# Reading a minibinder's interface with R-phenyllactate dehydratase activator

The target is the bacterial R-phenyllactate dehydratase activator: MITCGIDVGSVSSEAVVLDRSDEKFNISAYVIAPTGGDSQEAARNVFEEALARSGFSRQDIGSIVATGYGRLNIPFATKNITEISCHARGVINFFPDTKTVIDIGGQDSKVIKLDSKGSPADFLMNDKCAAGTGRFLEVMAKALDIKLTDFAFIFNSTREKVDISSTCTVFAESEIVSLIGHGIEKNRIVKGLVYSITDRIVSMVERIGLEEPVCMTGGVAKNAAVLKALEERLKLKISVPAEPQITGALGAALLG

The starting design is a 63-residue minibinder: QIKDAKLLEAFEADNGFKAYLFSKKGEYIIPIRDPNGNVFVATFDDEEDARSKMEFLKYISER

Co-folded model of the target and the binder:
């Protein structure tokens, strides 16, 4: 059976085409693209591109499952499932023993606690502000005139940080400009930013109750500085899928 | 498809993790196999982004 999962997020959308035939289990194609201003169009575009890359025809697809923020507005989907359930199912595919999922997307973050069967037992979500998310990192990288892909190297170049006291993206940006104007080295600012993000996530983890093993998902999991800082703060190893941004879409395809 | 693609980099870890960076017609394509046997393909328009993905894959595979 061939299924498709579509994760329509506020910043990015993902599609996964999954071949579930009894002889193989295979991610035949996946697509990650910006959502932009029209979530229905974004969902259709990632679906059509993933289908084209997979080599399957539309008639081959037995089920199309929508998840994510925009899941209710995807008229060509067969059904929709909550992002919490889909992320859990997608993570278990990569790391079956996972008890805690840390998902940091473009505009939200969530911590999901899993039971012994890999089902969601509890969760906390921050979807009210961009602090502690990929959007926060992007704005701060631009303010520092640093590529986000260089954050890990810069983070590792110093043991010293400067505290970033602002929790709002706008005020944190002003704080960075002021620090630069006072001659504070950018590497110390980057280290402080990474720790301010990780402190927010650690607070959520502490409130929900940490259980190992831990898996990190979402686009921010590709940031090695954030990953390393989280491991340091939590004093444990965090598993990361080879493509951490597709676990919601993969979970949707698996549950279809 | 890898047909007519130029191999730019290969990575294979002892635990079975494999990734290969190809260039084809202005695209950059990375077939990936994880230690559990999941297979998928990452695609990029920019060589720098594709090479960053390769470095990420090496990092997570060695931990």
């Amino acid at each position: 059976m061939i299924t498709c999962g579509i994760d329509v997020g506020s910043v990015s959308s993902e599609a996964v085409v999954l071949d579930r035939s009894d002889e193989k289990f295979n991610i035949s194609a996946y697509v990650i693209a910006p959502t932009g201003g029209d979530s229905q169009e974004a969902a259709r575009n990632v679906f059509e591109e993933a289908l084209a890359r997979s080599g399957f025809s539309r008639q081959d697809i037995g089920s199309i499952v929508a998840t994510g923020y925009g899941r209710l507005n995807i008229p060509f989907a067969t059904k929709n499932i909550t992002e919490i359930s889909c992320h859990a199912r997608g993570v278990i595919n990569f790391f079956p023993d996972t008890k805690t999922v840390i998902d940091i997307g473009g505009q939200d973050s969530k911590v999901i606690k899993l039971d012994s069967k890999g089902s969601p037992a509890d969760f906390l979500m921050n979807d009210k502000c961009a602090a502690g998310t990929g959007r926060f990192l992007e704005v701060m990288a631009k303010a520092l005139d640093i590529k986000l892909t260089d954050f890990a190297f810069i983070f590792n170049s110093t043991r010293e940080k400067v505290d970033i006291s602002s929790t709002c993206t706008v005020f944190a940006e002003s704080e960075i400009v002021s620090l630069i104007g006072h001659g504070i080295e950018k590497n110390r600012i980057v280290k402080g930013l990474v720790y301010s993000i990780t402190d927010r996530i650690v607070s959520m983890v502490e409130r929900i109750g940490l259980e190992e093993p831990v898996c990190m998902t979402g686009g921010v999991a590709k940031n090695a500085a954030v990953l390393k800082a989280l491991e340091e703060r939590l004093k444990l190893k965090i598993s990361v899928p080879a493509e951490p941004q597709i676990t919601g879409a993969l979970g949707a395809a698996l549950l279809g | 498809q890898i047909k007519d693609a130029k191999l730019l980099e290969a990575f294979e870890a002892d635990n079975g993790f494999k990734a290969y960076l190809f260039s084809k017609k202005g695209e950059y394509i990375i077939p990936i196999r994880d230690p559990n046997g999941n297979v998928f393909v990452a695609t990029f328009d920019d060589e720098e982004d594709a090479r960053s993905k390769m470095e990420f894959l090496k990092y997570i595979s060695e931990r």

The site centers on the target's loop from Val240 to Pro244. The binder's helix lies along this loop and the neighboring target helix, which carries Lys222, Leu227 and Glu231. The binder's fourth strand covers another patch, formed by target Ile27, Tyr30, Arg53 and Phe94.

Every structure and every effect on binding described here is computed rather than measured. Each variant is built on, and compared with, the best design so far, called the baseline.

## The fourth strand and target Arg53

Compared with the starting design, the binder carrying Thr43 to Ile shows a predicted gain in affinity. Either residue rests against target Arg53 from the fourth strand. Isoleucine is larger and less polar, so it may fit better against the hydrocarbon stem of the arginine. Ile43 joins the baseline.

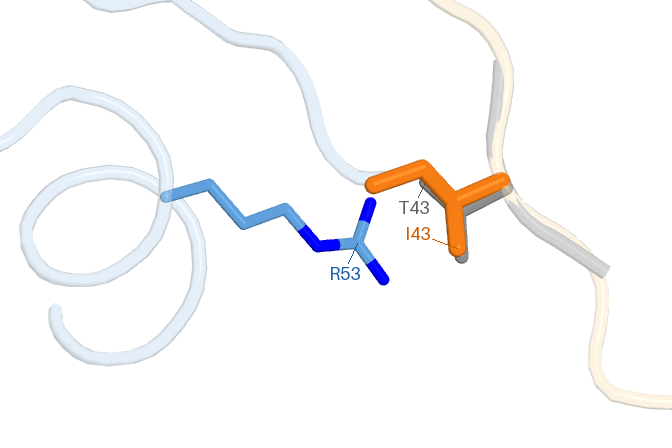
Thr43 to Ile beside target Arg53, with the old side chain in gray, the new one in orange and the target in blue. These views use one predicted model apiece and draw its polar contacts as dashes; the text counts only contacts that most of the models share.

## The helix and the C-terminus

Phe56 to Leu is predicted to be highly detrimental to binding. Phe56 projects from the binder's helix onto target Lys222, Val240 and Pro244, and with leucine there, the binder cannot be placed reliably on the target. Leucine is also hydrophobic, which suggests that this surface needs the breadth and flatness of the ring.

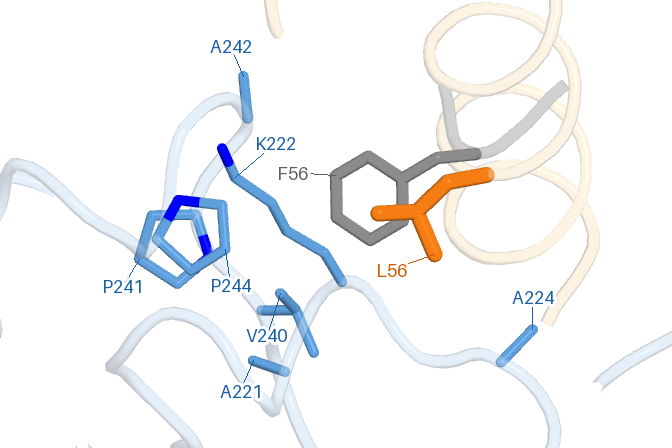
Phe56 to Leu near target Lys222, Val240 and Pro244.

The variant combining Phe17 to Met, Lys53 to Glu, Tyr59 to Phe and Arg63 to Gln is modelled as a worse binder than the baseline. Met17, on the second strand, still meets target Ala242, while Phe59 keeps target Ala224 and Leu227 and adds Lys228.

The polar changes look more costly. Glu53 forms a salt bridge with target Lys222, but it gives up lysine's hydrogen bond to the Ala242 backbone and faces a like charge in Glu243, lysine's former partner. Gln63 retains only a hydrogen bond to target Glu231, where arginine has a salt bridge and also reaches the Ile238 backbone. No single mutation can be blamed.

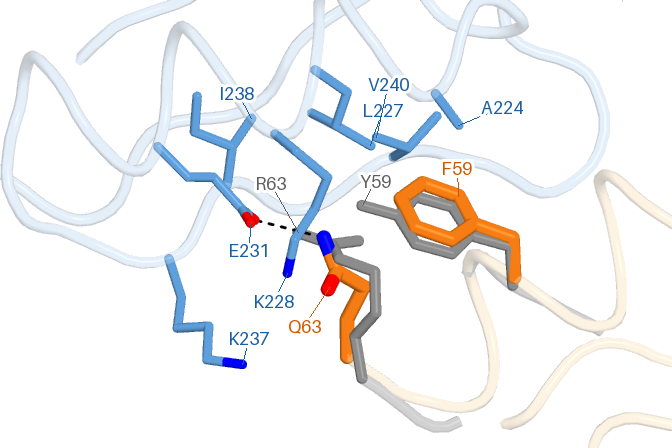
Arg63 to Gln and Tyr59 to Phe near target Leu227, Lys228, Glu231 and Ile238.

After Arg63 to Val alone, the predicted affinity is much lower. The C-terminal arginine leans on target Leu227, pairs with Glu231 and hydrogen-bonds to the Ile238 backbone, whereas valine makes no lasting contact. Binder Tyr59 picks up a hydrogen bond to target Glu231, apparently too little to compensate. Arginine's reach and polar tip seem well worth having, even near the like charge of target Lys237.

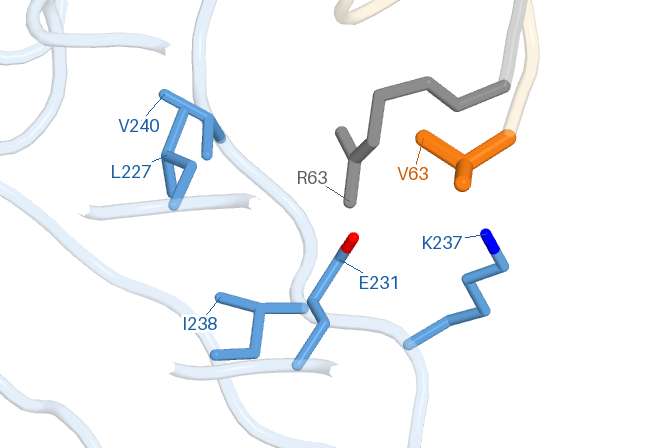
Arg63 to Val near target Leu227, Glu231, Lys237 and Ile238.

Relative to the baseline, the binder carrying Asp34 to Gln, Glu48 to Val, Phe56 to Val and Leu57 to Phe shows a large computed loss of affinity. In the baseline, Asp34 grazes target Phe94, Glu48 pairs with target Lys147, and Phe56 and Leu57 cover the central loop. The variant has no dependable modelled position, so its contacts cannot be read. Losing the Phe56 ring is a plausible cause, given the leucine result, though the other mutations may contribute.

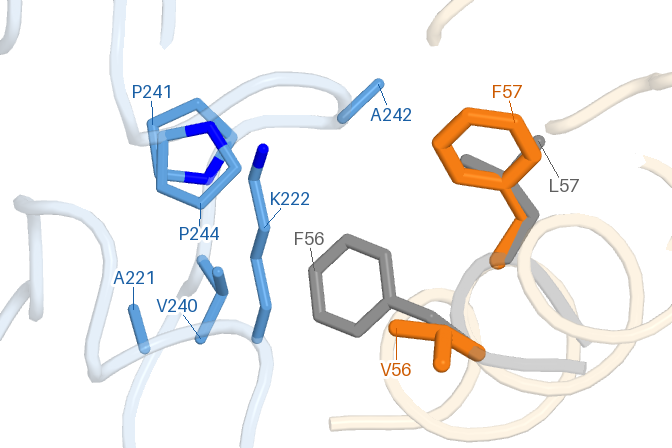
Phe56 to Val and Leu57 to Phe near target Lys222, Val240, Ala242 and Pro244.

Leu57 to Trp is predicted to harm binding severely. Like leucine, tryptophan sits against target Ala242, and it adds a hydrogen bond to that residue's backbone. Meanwhile, binder Lys53 loses its own bond to the same backbone, and binder Phe17 loses touch with Ala242. The bulky ring may be making its contact at its neighbors' expense.

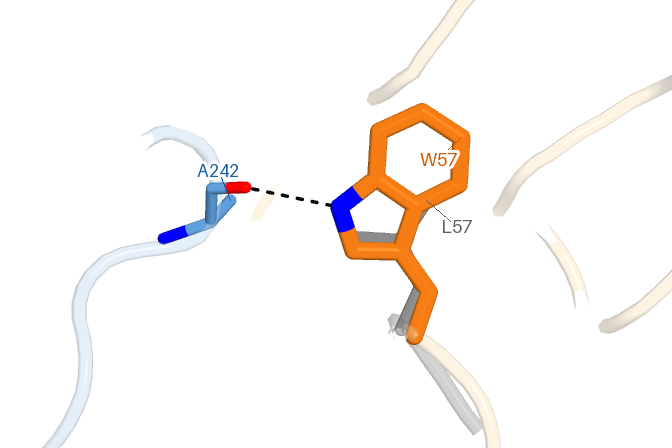
Leu57 to Trp beside target Ala242.

## Where strands and helix flank the central loop

The Phe40 to Leu variant is a better predicted binder than the baseline. From the fourth strand, phenylalanine touches target Ile27, Tyr30, Ala242 and Glu243. Leucine keeps Ile27 and Tyr30 and meets target Phe94 instead of the loop, while binder Asn38 gains a hydrogen bond to target Asn93. A smaller hydrophobic residue may let the strand settle more comfortably. Binder Phe17 again leaves target Ala242, so that contact looks dispensable. Leu40 is carried forward with Ile43.

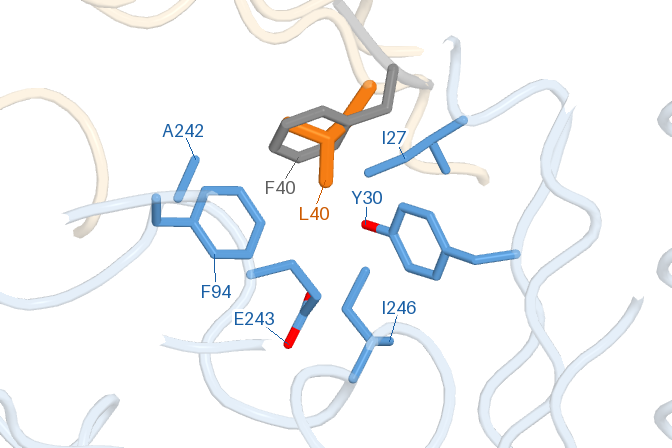
Phe40 to Leu among target Ile27, Tyr30, Phe94 and Ala242.

With Asp34 to Met, Glu48 to Met, Ser52 to Gln and Leu57 to Gln, the expected affinity falls sharply. Met34 reaches from the third strand to target Phe94 and Ala242, Gln57 adds a hydrogen bond to the Ala242 backbone, and position 52 still only brushes target Thr149. Against that, the salt bridge to target Lys147 disappears, binder Phe56 slips off target Val240, and binder Asn36 and Leu40 lose their hold on target Phe94. These losses may outweigh the additions, but the mutations' effects cannot be separated.

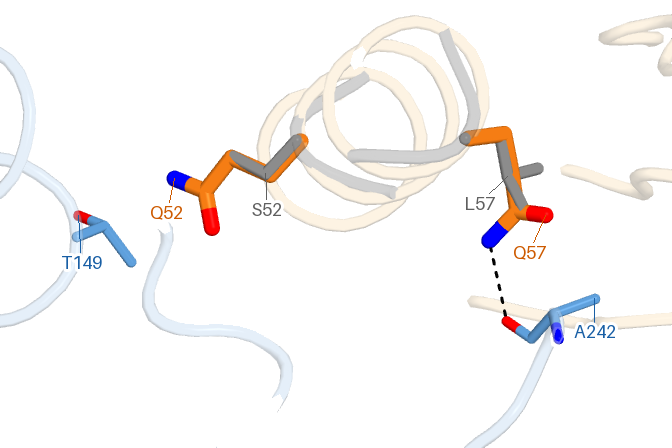
Leu57 to Gln and Ser52 to Gln with target Ala242 and Thr149.

Against the baseline, the binder carrying Val39 to Pro, Ala42 to Gly, Glu48 to Phe and Ile60 to Ala shows a steep drop in predicted affinity. On the helix, Phe48 trades the salt bridge with target Lys147 for contact with Thr149, and Ala60 scarcely reaches target Val240, which isoleucine covers.

Positions 39 and 42 have little target contact before or after, but proline and glycine both tend to destabilize strands. That could explain why nearby binder Asn36, Asn38 and Leu40 lose contacts around target Asn93 and Phe94. Either region could account for the result.

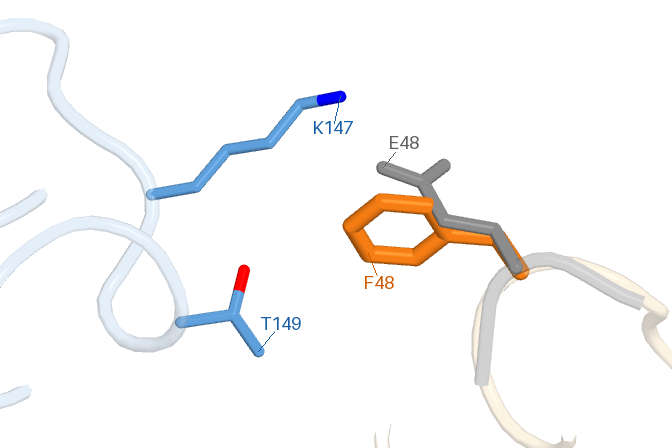
Glu48 to Phe near target Lys147 and Thr149.

On its own, Lys53 to Ile is predicted to be very damaging to binding. From the helix, lysine hydrogen-bonds to the backbone of target Ala242 and pairs with Glu243. Isoleucine can do neither, and the modelled binder finds no convincing placement. Removing the like charge beside target Lys222 apparently does not make up for a short, branched side chain with no polar tip.

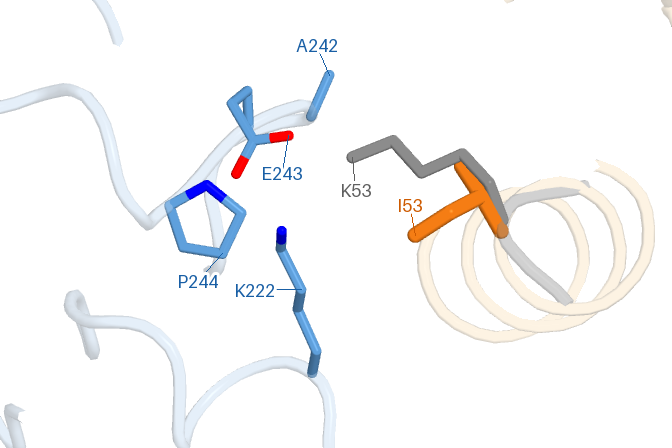
Lys53 to Ile, overlaid on the baseline's pose, near target Lys222, Ala242 and Glu243.

## The rim and an outlying loop

The variant with Ile43 to Glu, Ser52 to Asn, Tyr59 to Leu and Arg63 to Asn is computed to bind far worse than the baseline. Glu43 hardly meets target Arg53, despite their opposite charges. Asn63 hydrogen-bonds to target Glu231 and the Ile238 backbone but cannot form arginine's salt bridge. Asn52 gains a hydrogen bond to target Thr149, and Leu59 stays against the target helix. The earlier single mutations make positions 43 and 63 the likeliest sources of the loss.

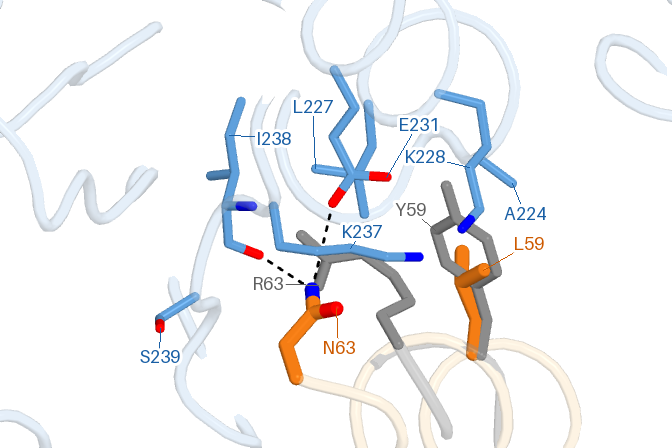
Arg63 to Asn and Tyr59 to Leu near target Leu227, Glu231 and Ile238, with the old binder overlaid on the new pose.

After Asp14 to Pro, the predicted affinity is about the same. Neither residue makes a consistent target contact from this binder loop, which seems to tolerate proline's rigidity. The baseline keeps Asp14.

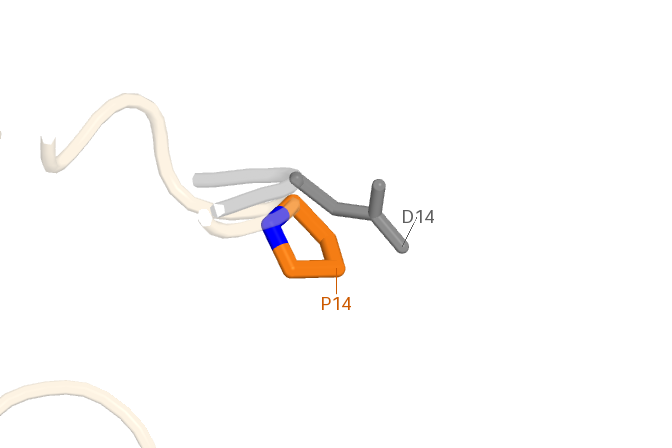
Asp14 to Pro, with no target residue close enough to be drawn.

## Around target Phe94 and Ala242

Compared with the baseline, the binder carrying Phe22 to Tyr, Asn38 to Ile, Val39 to Glu and Lys53 to Tyr shows a gain in modelled affinity. Tyr53 preserves the hydrogen bond to the target's Ala242 backbone and lies against Lys222 without charge repulsion, although the salt bridge to target Glu243 is gone. Ile38 stays on target Phe94 but gives up the hydrogen bond to Asn93. Glu39 only skims target Ile27, and position 22 remains without a stable contact.

Tyr53 offers the most appealing explanation, because it keeps the backbone bond that glutamate and isoleucine cannot supply, but no variant tests it alone. All four mutations enter the baseline.

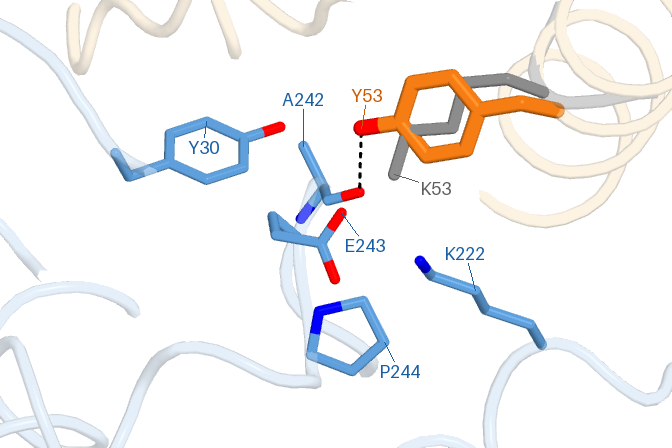
Lys53 to Tyr near target Lys222, Ala242 and Glu243.

Applied to this new baseline, Asn36 to Arg is predicted to be roughly neutral for binding. From a binder loop, asparagine hydrogen-bonds to the backbone of target Phe94. Arginine does too, while also bonding to the backbone of target Asn93 and touching Pro96. The contacts do not explain why these additions bring no gain. Asn36 stays.

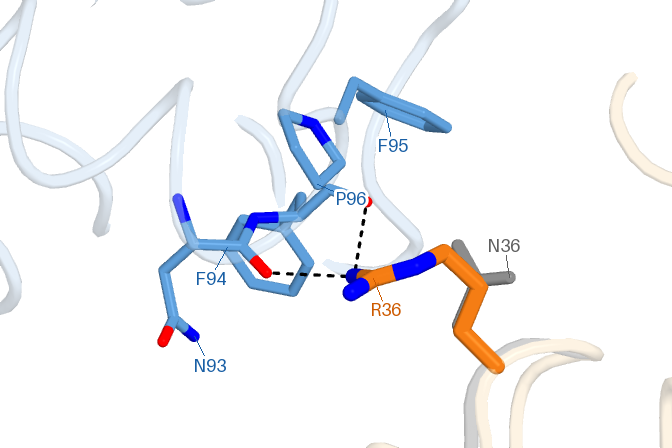
Asn36 to Arg beside target Asn93, Phe94 and Pro96.

The variant combining Leu40 to Tyr, Val41 to Ala, Ile43 to Lys and Arg63 to His is expected to be a much weaker binder than the baseline. Tyr40 keeps leucine's contacts and adds a hydrogen bond to the target's Ala242 backbone, while position 41 remains at the fringe of target Tyr30. Lys43 puts a positive charge against target Arg53, and His63 replaces the salt bridge to target Glu231 with a hydrogen bond. Repulsion, the lost charge pair and the return of a bulky ring at position 40 could each play a part.

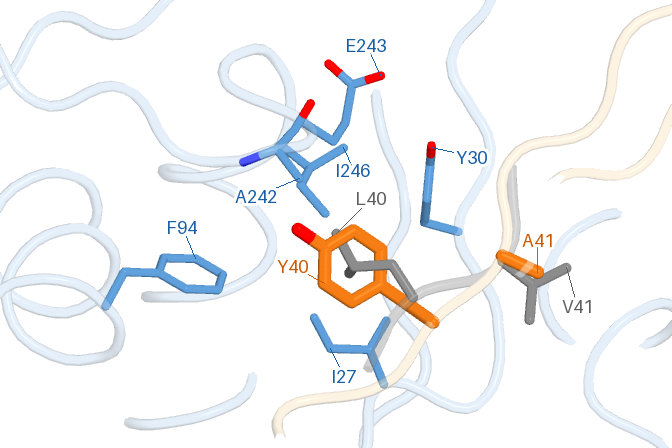
Leu40 to Tyr and Val41 to Ala near target Ile27, Tyr30 and Ala242.

After Phe56 to Met, the computed affinity is lower. Methionine still reaches target Lys222 but loses the ring's contacts with Val240 and Pro244. A slender, flexible chain seems unable to span this surface, and Phe56 stays.

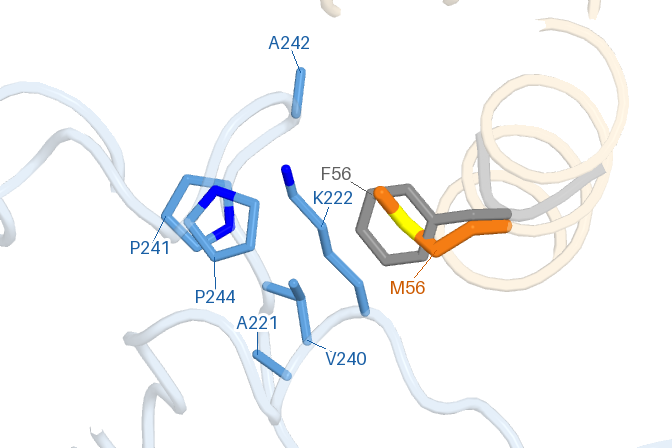
Phe56 to Met near target Lys222, Val240 and Pro244.

## The whole interface

The best design overall carries Phe22 to Tyr, Asn38 to Ile, Val39 to Glu, Phe40 to Leu, Thr43 to Ile and Lys53 to Tyr. It is predicted to bind far better than the starting design, and its interface is modelled with confidence.

Its sequence is: QIKDAKLLEAFEADNGFKAYLYSKKGEYIIPIRDPNGIELVAIFDDEEDARSYMEFLKYISER

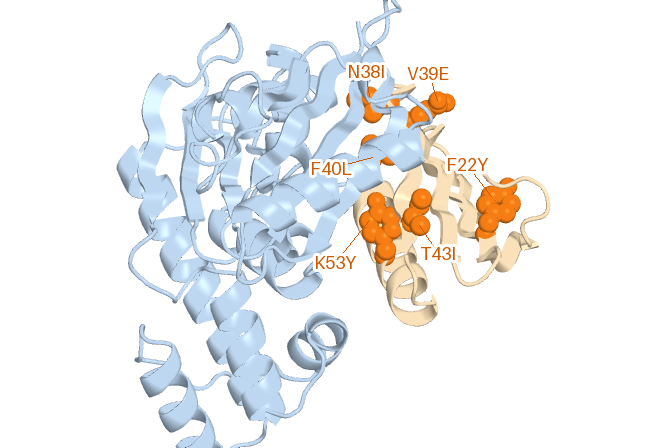
The final complex, with the target in pale blue, the binder in pale orange and the side chains that differ from the start as orange spheres.

On the binder's helix, the predictions favor phenylalanine at position 56, spanning target Lys222, Val240 and Pro244. Position 53 appears to need a long side chain that donates a hydrogen bond to the target's Ala242 backbone, as lysine and tyrosine do. At position 63, arginine is preferred, linking target Glu231 with the Ile238 backbone. Leucine suits position 57. Glu48 and Ile60 also look worth keeping, though they are only ever changed alongside other residues.

On the fourth strand, the predictions favor medium-sized hydrophobic side chains: leucine at 40 against target Ile27 and Tyr30, and isoleucine at 43 against target Arg53.

The changes to avoid are removing the ring at 56, the hydrogen-bond donor at 53 or the arginine at 63, putting tryptophan at 57 and, more tentatively, placing a charge at 43. In these models, an extra hydrogen bond is seldom worth disturbing those positions.